# Designing an antibody against a FeS cluster biogenesis protein

The surface this antibody Fv covers combines a helical face, bearing small hydrophobic and charged side chains, with largely polar strands and their adjoining loops. It belongs to a FeS cluster biogenesis domain-containing protein from Eubacterium ventriosum. Every structure and binding outcome here is computed; none is measured.

Target: MNIVEAKKLLDDAVKNERVVIFRLRNSSGKNLDVSFNGKITQVQVSENNITIYTTNEDDLVSFDYDYINGTNGKDYSKINFNTNDICLTVNIKH

Starting antibody: VH: DVQLQQSGAELVRPGASVKLSCKASGYIFKYNQIHWVKQTPVHGLEWIGAIFLYIGDTAYSQKFKGKATKTADKSSSTAYMELRSLTSEDSAVYYCTILQPGYDGLEYWGQGTLVTVSS VL: DIVMTQSPKSMSMSVGERVTLSCKASENIGDYVSWYQQKPEQSPKLLIYGASTRHTGVPDRFTGSGSATDFTLTLSSVQAEDLADYYCGQFFKEPGTFGAGTKLELK

Co-folded model of the target and the binder:
Amino acid sequence: MNIVEAKKLLDDAVKNERVVIFRLRNSSGKNLDVSFNGKITQVQVSENNITIYTTNEDDLVSFDYDYINGTNGKDYSKINFNTNDICLTVNIKH
Amino acid sequence: DVQLQQSGAELVRPGASVKLSCKASGYIFKYNQIHWVKQTPVHGLEWIGAIFLYIGDTAYSQKFKGKATKTADKSSSTAYMELRSLTSEDSAVYYCTILQPGYDGLEYWGQGTLVTVSS
Amino acid sequence: DIVMTQSPKSMSMSVGERVTLSCKASENIGDYVSWYQQKPEQSPKLLIYGASTRHTGVPDRFTGSGSATDFTLTLSSVQAEDLADYYCGQFFKEPGTFGAGTKLELK
Repeated sequence: MNIVEAKKLLDDAVKNERVVIFRLRNSSGKNLDVSFNGKITQVQVSENNITIYTTNEDDLVSFDYDYINGTNGKDYSKINFNTNDICLTVNIKH
Repeated sequence: DVQLQQSGAELVRPGASVKLSCKASGYIFKYNQIHWVKQTPVHGLEWIGAIFLYIGDTAYSQKFKGKATKTADKSSSTAYMELRSLTSEDSAVYYCTILQPGYDGLEYWGQGTLVTVSS
Repeated sequence: DIVMTQSPKSMSMSVGERVTLSCKASENIGDYVSWYQQKPEQSPKLLIYGASTRHTGVPDRFTGSGSATDFTLTLSSVQAEDLADYYCGQFFKEPGTFGAGTKLELK
């Protein structure tokens, strides 16, 4: 999965008002493991960054990543934005 | 039904500053960004940056960092752009425009503001 | 920054001719290209977004196509009112960027 595919999945979620689940965790999953959900309203891509806006105007997720992987599944799509230390996962429920 | 009304033409001296306005009316999505675009005959259309009307979050093209400052007044649905330390290179038509979420086209455009910097 | 390269720079044609305008992106942007028409003394107007979707009120003679890096705008039968500058642009990746434009002129 590349950034073009990731942005398309996220923008499809914006258009269809889908619920997404964010999960932020470190490599081991022992020190940091945060999860929350909501509707996303806009997606911005910049050089090695993804910024995702939510329904609350004060809420956004901005993440600098090194590489992307994930799956485009039948019931869920999963997008991982990875660094050496931390991963942001976005699960999109179809 | 969305309309963008921009402030009138400006004739200014080098070294001055100018503050341009863009008022949005009609059906306005609270999550829309206001984008600013510069147009000259030599360089064509150049993106300056964007602002959210409500959260004030901004993005700038690297070329315009330090030249342009964007603000917004959410109570009046008005975006502002201040251009500082004007030179002849800043003479242009400046547009405000709205990006629709998820489509990434610039759907609504203001009428443009002509800025002329003249000695 | 993503560079958008348009060709030709200008084109002269007669009413009723088929015209094809080219726009090339310096990296893969999927279908995240938009086309704008600007008539003299007017603001740009959105024609096409998502490479191929016509904006509301755009005549059928305008057709957008392409993906990844190579995009085209085709006018199947040019009309006199189509005399304008045409720009492609991308807002897939910040900073947003535009092509230099193609000027359509009447012979």

Residues are numbered sequentially along each chain, without an antibody numbering scheme. Initially, the light chain meets the target's helix from Ile3 to Asp11 and the stretch from Gln44 to Glu47, while the heavy chain covers Lys15, Thr41, Gln42, Tyr53, Thr55 and Glu57. Each trial modifies the reference, meaning the best design so far.

## Trial 1

Would I regret ordering heavy-chain I55Y and D104P with light-chain D31E?

Prediction: Not really; binding is about the same, and the reference stays. In CDR-H2, Tyr55 keeps isoleucine's contact with target Glu57 but not Tyr53. In CDR-L1, Glu31 loses the salt bridge to target Lys8 despite keeping its charge. Heavy-chain position 104 has no steady contact either way.

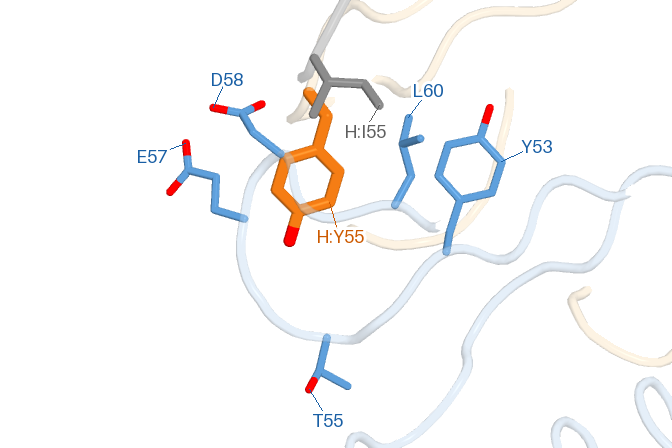
Heavy-chain I55Y near target Tyr53 and Glu57, with the old side chain gray, the new one orange and target residues blue. The close-ups each come from a single predicted structure, whose polar contacts are dashed; some don't hold up in repeat predictions, and the text doesn't count them.

## Trial 2

Following light-chain Y32M and F92V, how does the binder compare with the reference?

Prediction: It binds far worse, with no reliable placement on the target. In the reference, Tyr32 lies against target Lys7 and Lys8 and hydrogen-bonds to Asp11, while Phe92 in CDR-L3 covers Ile3, Val4 and Lys7. Removing both rings probably strips away much of the hold on the helix.

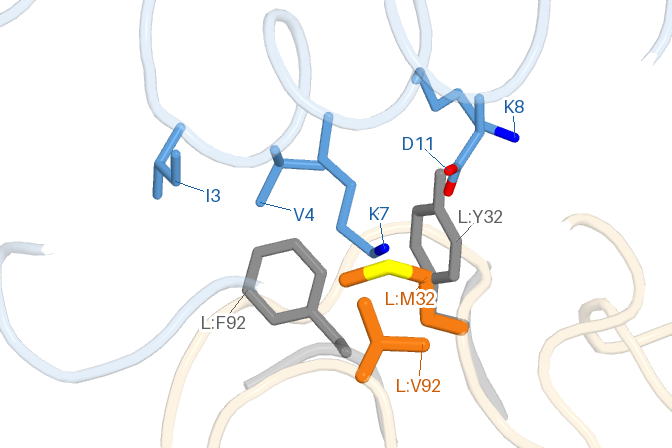
Light-chain Y32M and F92V, overlaid on the earlier pose, near target Ile3, Val4, Lys7, Lys8 and Asp11.

## Trial 3

Consider heavy-chain K30E and Y54H with light-chain N28K and F92T. Do they raise, lower or preserve binding?

Prediction: They lower it sharply, leaving no trustworthy pose. Heavy-chain Tyr54 normally rests on target Glu57, whereas Lys30 and light-chain Asn28 make little contact. Small, polar threonine seems a poor replacement for Phe92 on the target's hydrophobic patch, though it is not tested alone.

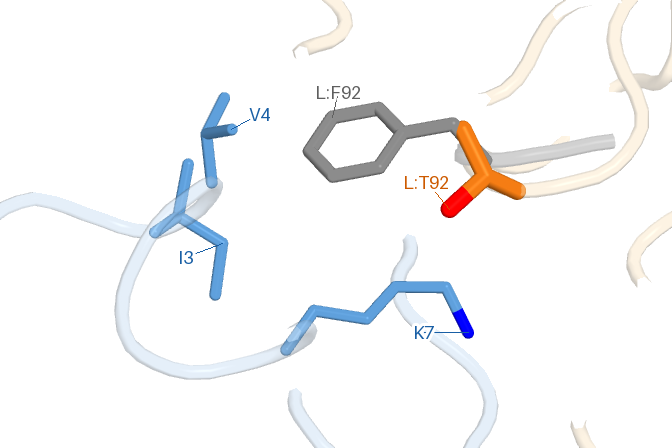
Light-chain F92T, overlaid on the earlier pose, near target Ile3, Val4 and Lys7.

## Trial 4

Are heavy-chain F52Y and I55N with light-chain E94Y an order I'd regret?

Prediction: No, binding improves, and this becomes the reference. Heavy-chain Tyr52 stays against target Tyr53 and trades contact with Gln42 for a hydrogen bond to Thr41, while Asn55 only grazes the surface. Light-chain Tyr94 packs against target Gln44 where glutamate hydrogen-bonded, and keeps the backbone bond to Val45. Either tyrosine may help, since both suit a polar surface.

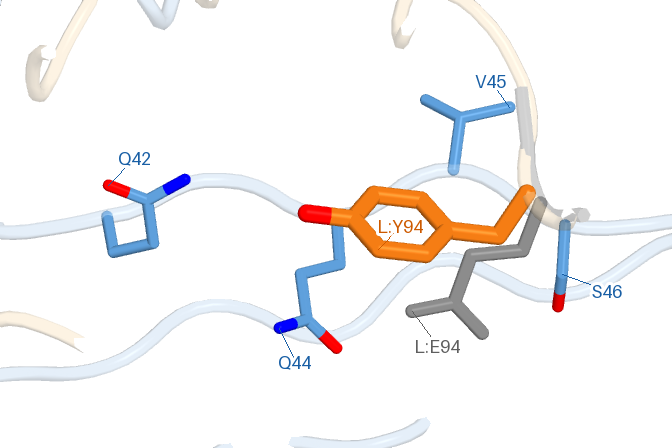
Light-chain E94Y beside target Gln44 and Val45.

## Trial 5

With heavy-chain K30T and Y52L, how does binding compare?

Prediction: It is worse than the reference. Leucine still touches target Tyr53 but has no hydroxyl for Thr41, and Thr30 gives up the contact that Lys30 now makes with target Glu57. Heavy-chain Asp57 also loses its hydrogen bond to target Tyr53. A new bond from heavy-chain Gln33 to target Gln42 apparently cannot compensate.

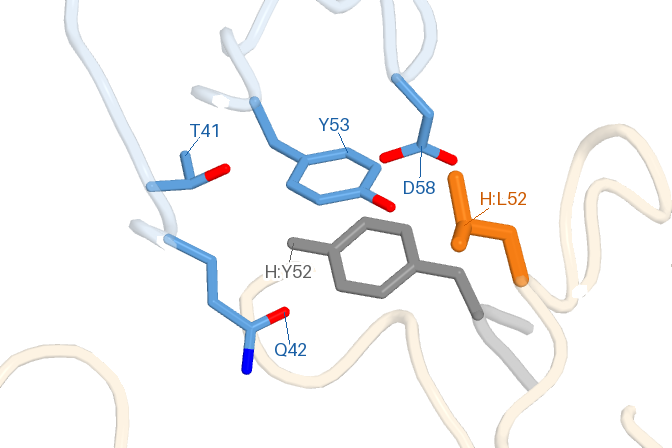
Heavy-chain Y52L near target Thr41, Gln42 and Tyr53.

## Trial 6

Take heavy-chain Y52F with light-chain F92L and Y94E. Does binding rise, fall or hold?

Prediction: It falls a long way. The reversions at 52 and 94 remove the hydrogen bond to target Thr41 and the packing on Gln44. Leu92 reaches target Val4 and Lys7 but misses Ile3, suggesting that a smaller hydrophobic side chain covers too little. Light-chain Lys93 also loses its salt bridge to target Glu47.

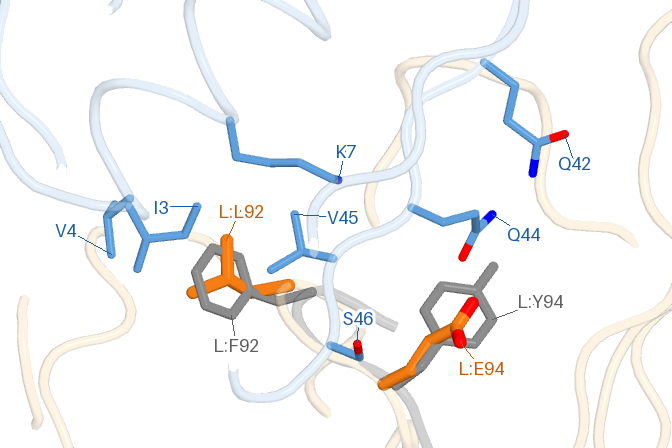
Light-chain Y94E and F92L near target Ile3, Val4, Lys7, Gln44 and Val45.

## Trial 7

Would I be sorry to order heavy-chain N55E and Y103W with light-chain D31Y and F91I?

Prediction: Probably; binding gets much worse. Heavy-chain Glu55 brings negative charge near target Asp58, and light-chain Tyr31 forfeits the salt bridge to Lys8, so both may match the local charge poorly. Trp103 in CDR-H3 preserves contact with target Lys15, while light-chain Ile91 loses a faint touch on Lys7.

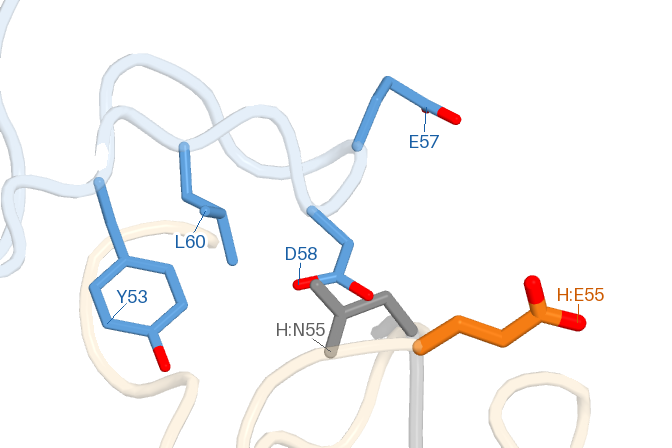
Heavy-chain N55E near target Tyr53, Glu57, Asp58 and Leu60.

## Trial 8

After heavy-chain D57H and Q100Y, where does the binder stand?

Prediction: It binds better and becomes the reference. His57 retains aspartate's hydrogen bond and packing with target Tyr53 and also reaches Leu60. A polar ring plausibly suits that pair, while removing negative charge near an acidic loop. Heavy-chain Gln33 gains a bond to target Gln42. Position 100 has no steady contact before or after, but an indirect contribution remains possible.

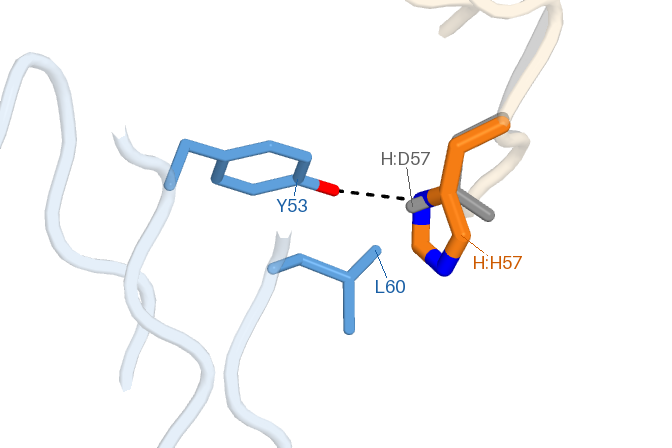
Heavy-chain D57H beside target Tyr53 and Leu60.

## Trial 9

Consider light-chain D31Q, K93Y and Y94L. What happens to binding?

Prediction: It drops steeply. Neutral Gln31 and Tyr93 cannot form the salt bridges to target Lys8 and Glu47. Leu94 keeps the packing on target Gln44 and the backbone bond to Val45, but loses the hydrogen bond that tyrosine makes to Gln44 in this reference. The accumulated polar losses are a likely cause.

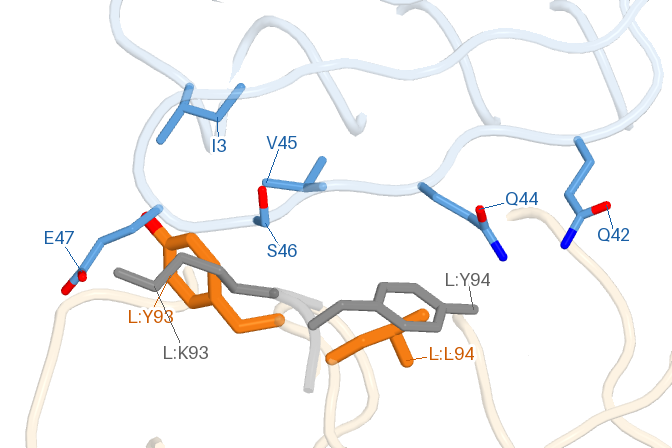
Light-chain Y94L and K93Y near target Gln44, Val45, Ser46 and Glu47.

## Trial 10

Would I regret light-chain N28R and Y32R?

Prediction: Probably; binding is far worse, and no convincing pose emerges. Asn28 only brushes target Val4, but Tyr32 is closely engaged. Arginine could in principle pair with target Asp11, yet it would replace a flat ring with positive charge beside Lys7 and Lys8.

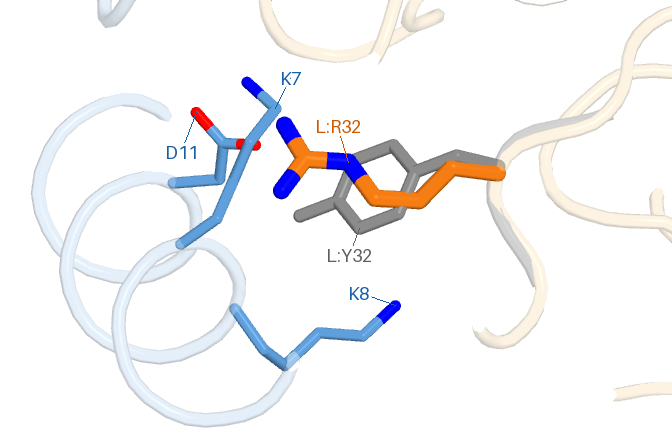
Light-chain Y32R, overlaid on the earlier pose, near target Lys7, Lys8 and Asp11.

## Trial 11

Following heavy-chain Q33E, L99M and E107S with light-chain V33L, how does the binder compare?

Prediction: It binds far worse. In CDR-H1, Gln33 hydrogen-bonds to target Gln42, Gln44 and Tyr53; Glu33 keeps only the Gln44 bond. Heavy-chain Asp104 also loses a salt bridge that the reference makes to target Lys7. The other substituted positions have little or no target contact, so they may act through loop shape, and the cause stays uncertain.

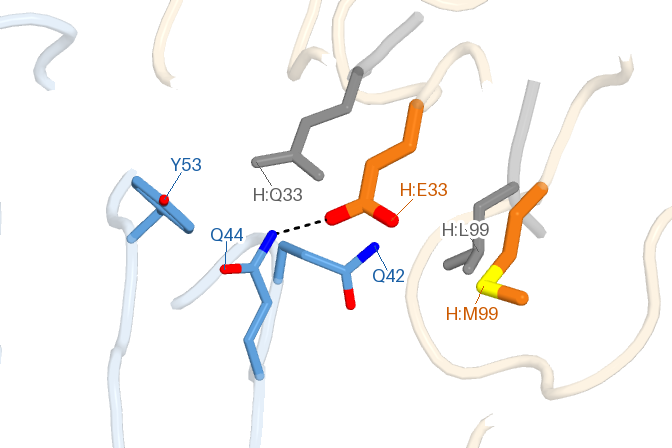
Heavy-chain Q33E and L99M near target Gln42, Gln44 and Tyr53.

## Trial 12

Do heavy-chain Y31K and Y103T with light-chain Y32F and F92Y raise, lower or preserve binding?

Prediction: They lower it greatly, and the pose becomes unreliable. Light-chain Phe32 lacks the hydroxyl for target Asp11, while Tyr92 adds one at the hydrophobic patch. The heavy chain loses the ring that rests on target Lys15; its Tyr31 has no steady contact in this reference. Even conservative aromatic swaps may matter, but these are not isolated.

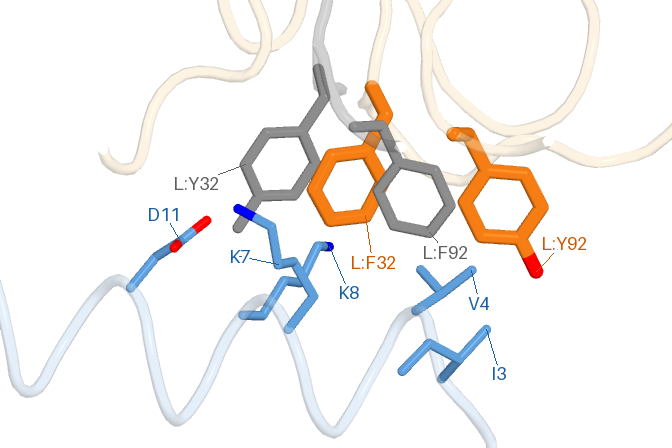
Light-chain Y32F and F92Y near target Ile3, Val4, Lys7, Lys8 and Asp11.

## Trial 13

Are heavy-chain Y54R and light-chain K93R a purchase I'd regret?

Prediction: Not really; binding is essentially unchanged, and the reference stands. Arg54 gives up tyrosine's hydrogen bond and packing with target Glu57, merely skimming Thr55 and Asp58. Arg93 still lies along target Val45 and Ser46 but lacks the salt bridge to Glu47. Those lost contacts therefore seem dispensable here.

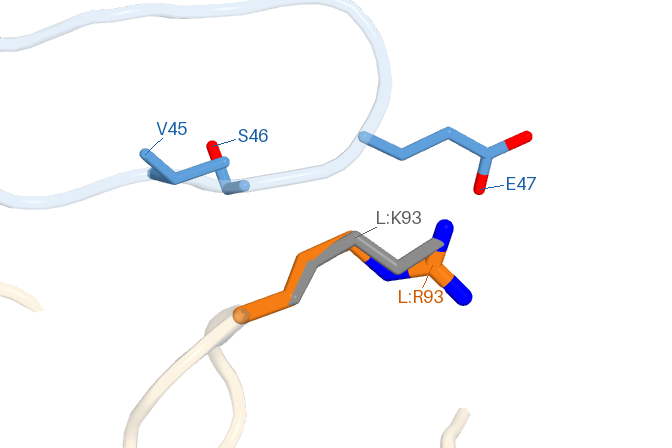
Light-chain K93R beside target Val45, Ser46 and Glu47.

## Trial 14

How does the binder fare after heavy-chain Y52L and Y54E with light-chain D31G?

Prediction: It binds much worse than the reference. Glu54 sits close to target Glu57, where like charges probably repel. Leu52 retains contact with target Tyr53, but Gly31 has no side chain to pair with Lys8, and light-chain Tyr32 loses its packing on that lysine too.

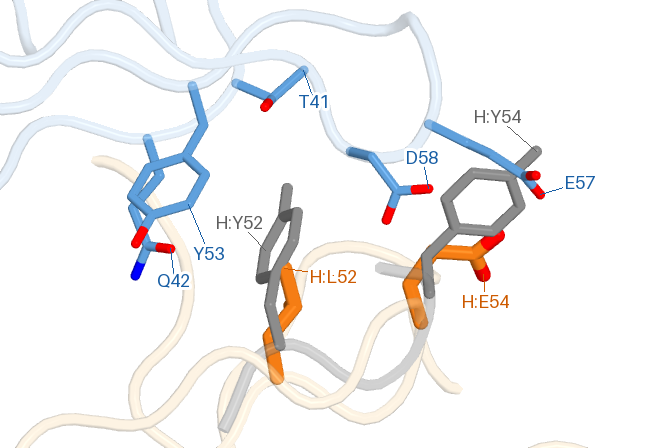
Heavy-chain Y54E and Y52L near target Thr41, Tyr53, Glu57 and Asp58.

## Trial 15

Consider heavy-chain Q33S and light-chain N28S. Is binding raised, lowered or preserved?

Prediction: It is lowered. Serine appears too short for glutamine's hydrogen bonds to target Gln42, Gln44 and Tyr53, and makes no steady contact. The salt bridge from heavy-chain Asp104 to target Lys7 also disappears. Light-chain position 28 grazes target Val4 either way, making Q33S the likelier cause.

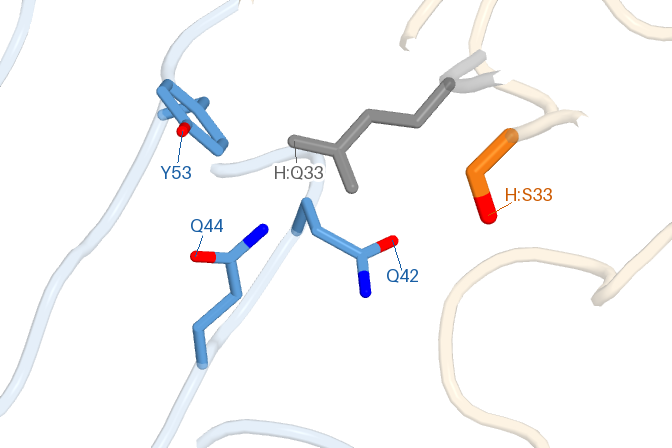
Heavy-chain Q33S near target Gln42, Gln44 and Tyr53.

## Trial 16

Would I regret ordering heavy-chain Y52R, Y103I and D104N with light-chain K93G?

Prediction: Probably; binding is far worse. Ile103 loses contact with target Lys15, and Gly93 loses the packing on Val45 and Ser46 along with the Glu47 salt bridge. Arg52 still meets target Tyr53, while Asn104 exchanges its predecessor's salt bridge for hydrogen bonds to Lys7 and Asp11. The lost packing may outweigh those bonds.

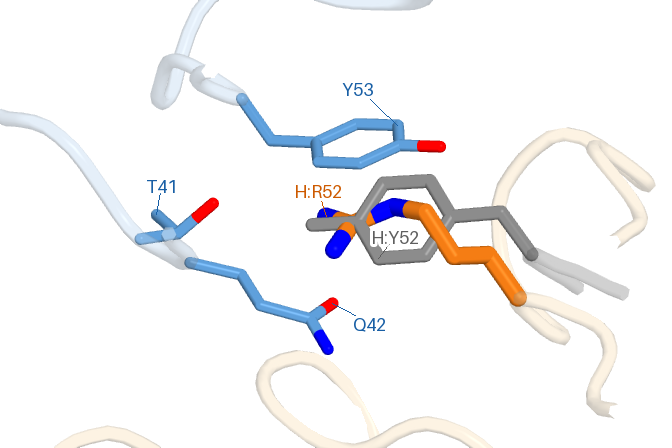
Heavy-chain Y52R near target Thr41, Gln42 and Tyr53.

## Trial 17

Following heavy-chain N32Y, Q33E, Y54F and D104S, how does the binder compare?

Prediction: It binds better and becomes the reference. Phe54 trades the hydrogen bond to target Glu57 for broader packing across Thr55, Asn56 and Glu57. Glu33 bonds to target Gln42 and Gln44, though not Tyr53, and Tyr52 gains a bond to the backbone of target Thr41. Ser104 gives up the salt bridge to target Lys7 but removes a like charge near Asp11. Position 32 still has no steady contact. No substitution can take sole credit, and Q33E's presence in trial 11 suggests that context matters.

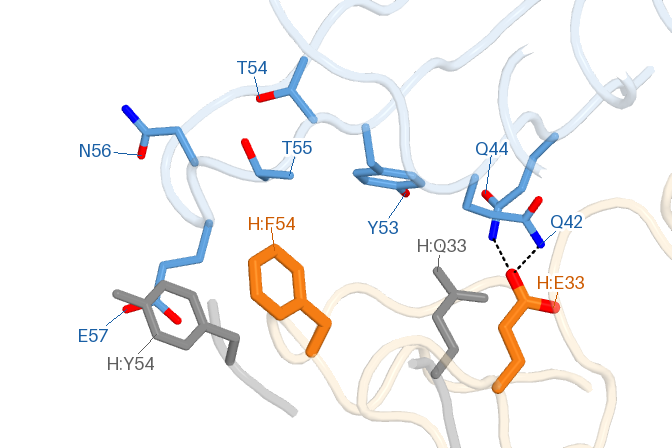
Heavy-chain Y54F and Q33E near target Gln42, Gln44, Thr55, Asn56 and Glu57.

## The resulting antibody

The best design comes from trial 17, with a confidently modelled interface and far better predicted binding than the start. It carries heavy-chain N32Y, Q33E, F52Y, Y54F, I55N, D57H, Q100Y and D104S, plus light-chain E94Y.

Final antibody: VH: DVQLQQSGAELVRPGASVKLSCKASGYIFKYYEIHWVKQTPVHGLEWIGAIYLFNGHTAYSQKFKGKATKTADKSSSTAYMELRSLTSEDSAVYYCTILYPGYSGLEYWGQGTLVTVSS VL: DIVMTQSPKSMSMSVGERVTLSCKASENIGDYVSWYQQKPEQSPKLLIYGASTRHTGVPDRFTGSGSATDFTLTLSSVQAEDLADYYCGQFFKYPGTFGAGTKLELK

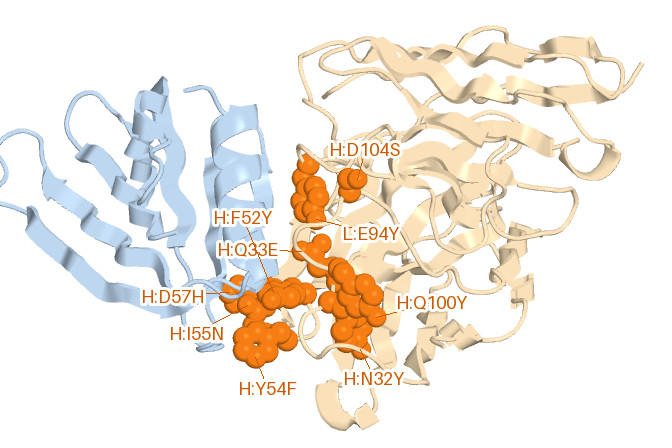
The whole final complex, with the target pale blue, the binder pale orange and side chains that differ from the start shown as orange spheres.

## What does this target want from a binder?

On the helix, the predictions favor light-chain Phe92 over target Ile3 and Val4, and light-chain Tyr32 against Lys7 and Lys8 with its hydroxyl available to Asp11. Every variant replacing either is predicted to bind far worse, although none changes just one residue. Light-chain Asp31 pairs with target Lys8, and heavy-chain Tyr103 covers Lys15.

On the strands, they favor side chains that combine reach with hydrogen bonding: heavy-chain Tyr52 at target Thr41 and Tyr53, glutamine or glutamate at heavy-chain 33 for Gln42 and Gln44, and light-chain Tyr94 along Gln44 and Val45. Heavy-chain His57 spans target Tyr53 and Leu60, Phe54 covers the adjoining loop, and light-chain 93 suits a long, basic side chain.

The predictions argue against shrinking these contact residues, placing acids at heavy-chain 54 or 55 near target Glu57 and Asp58, or adding positive charge beside the helix's lysines.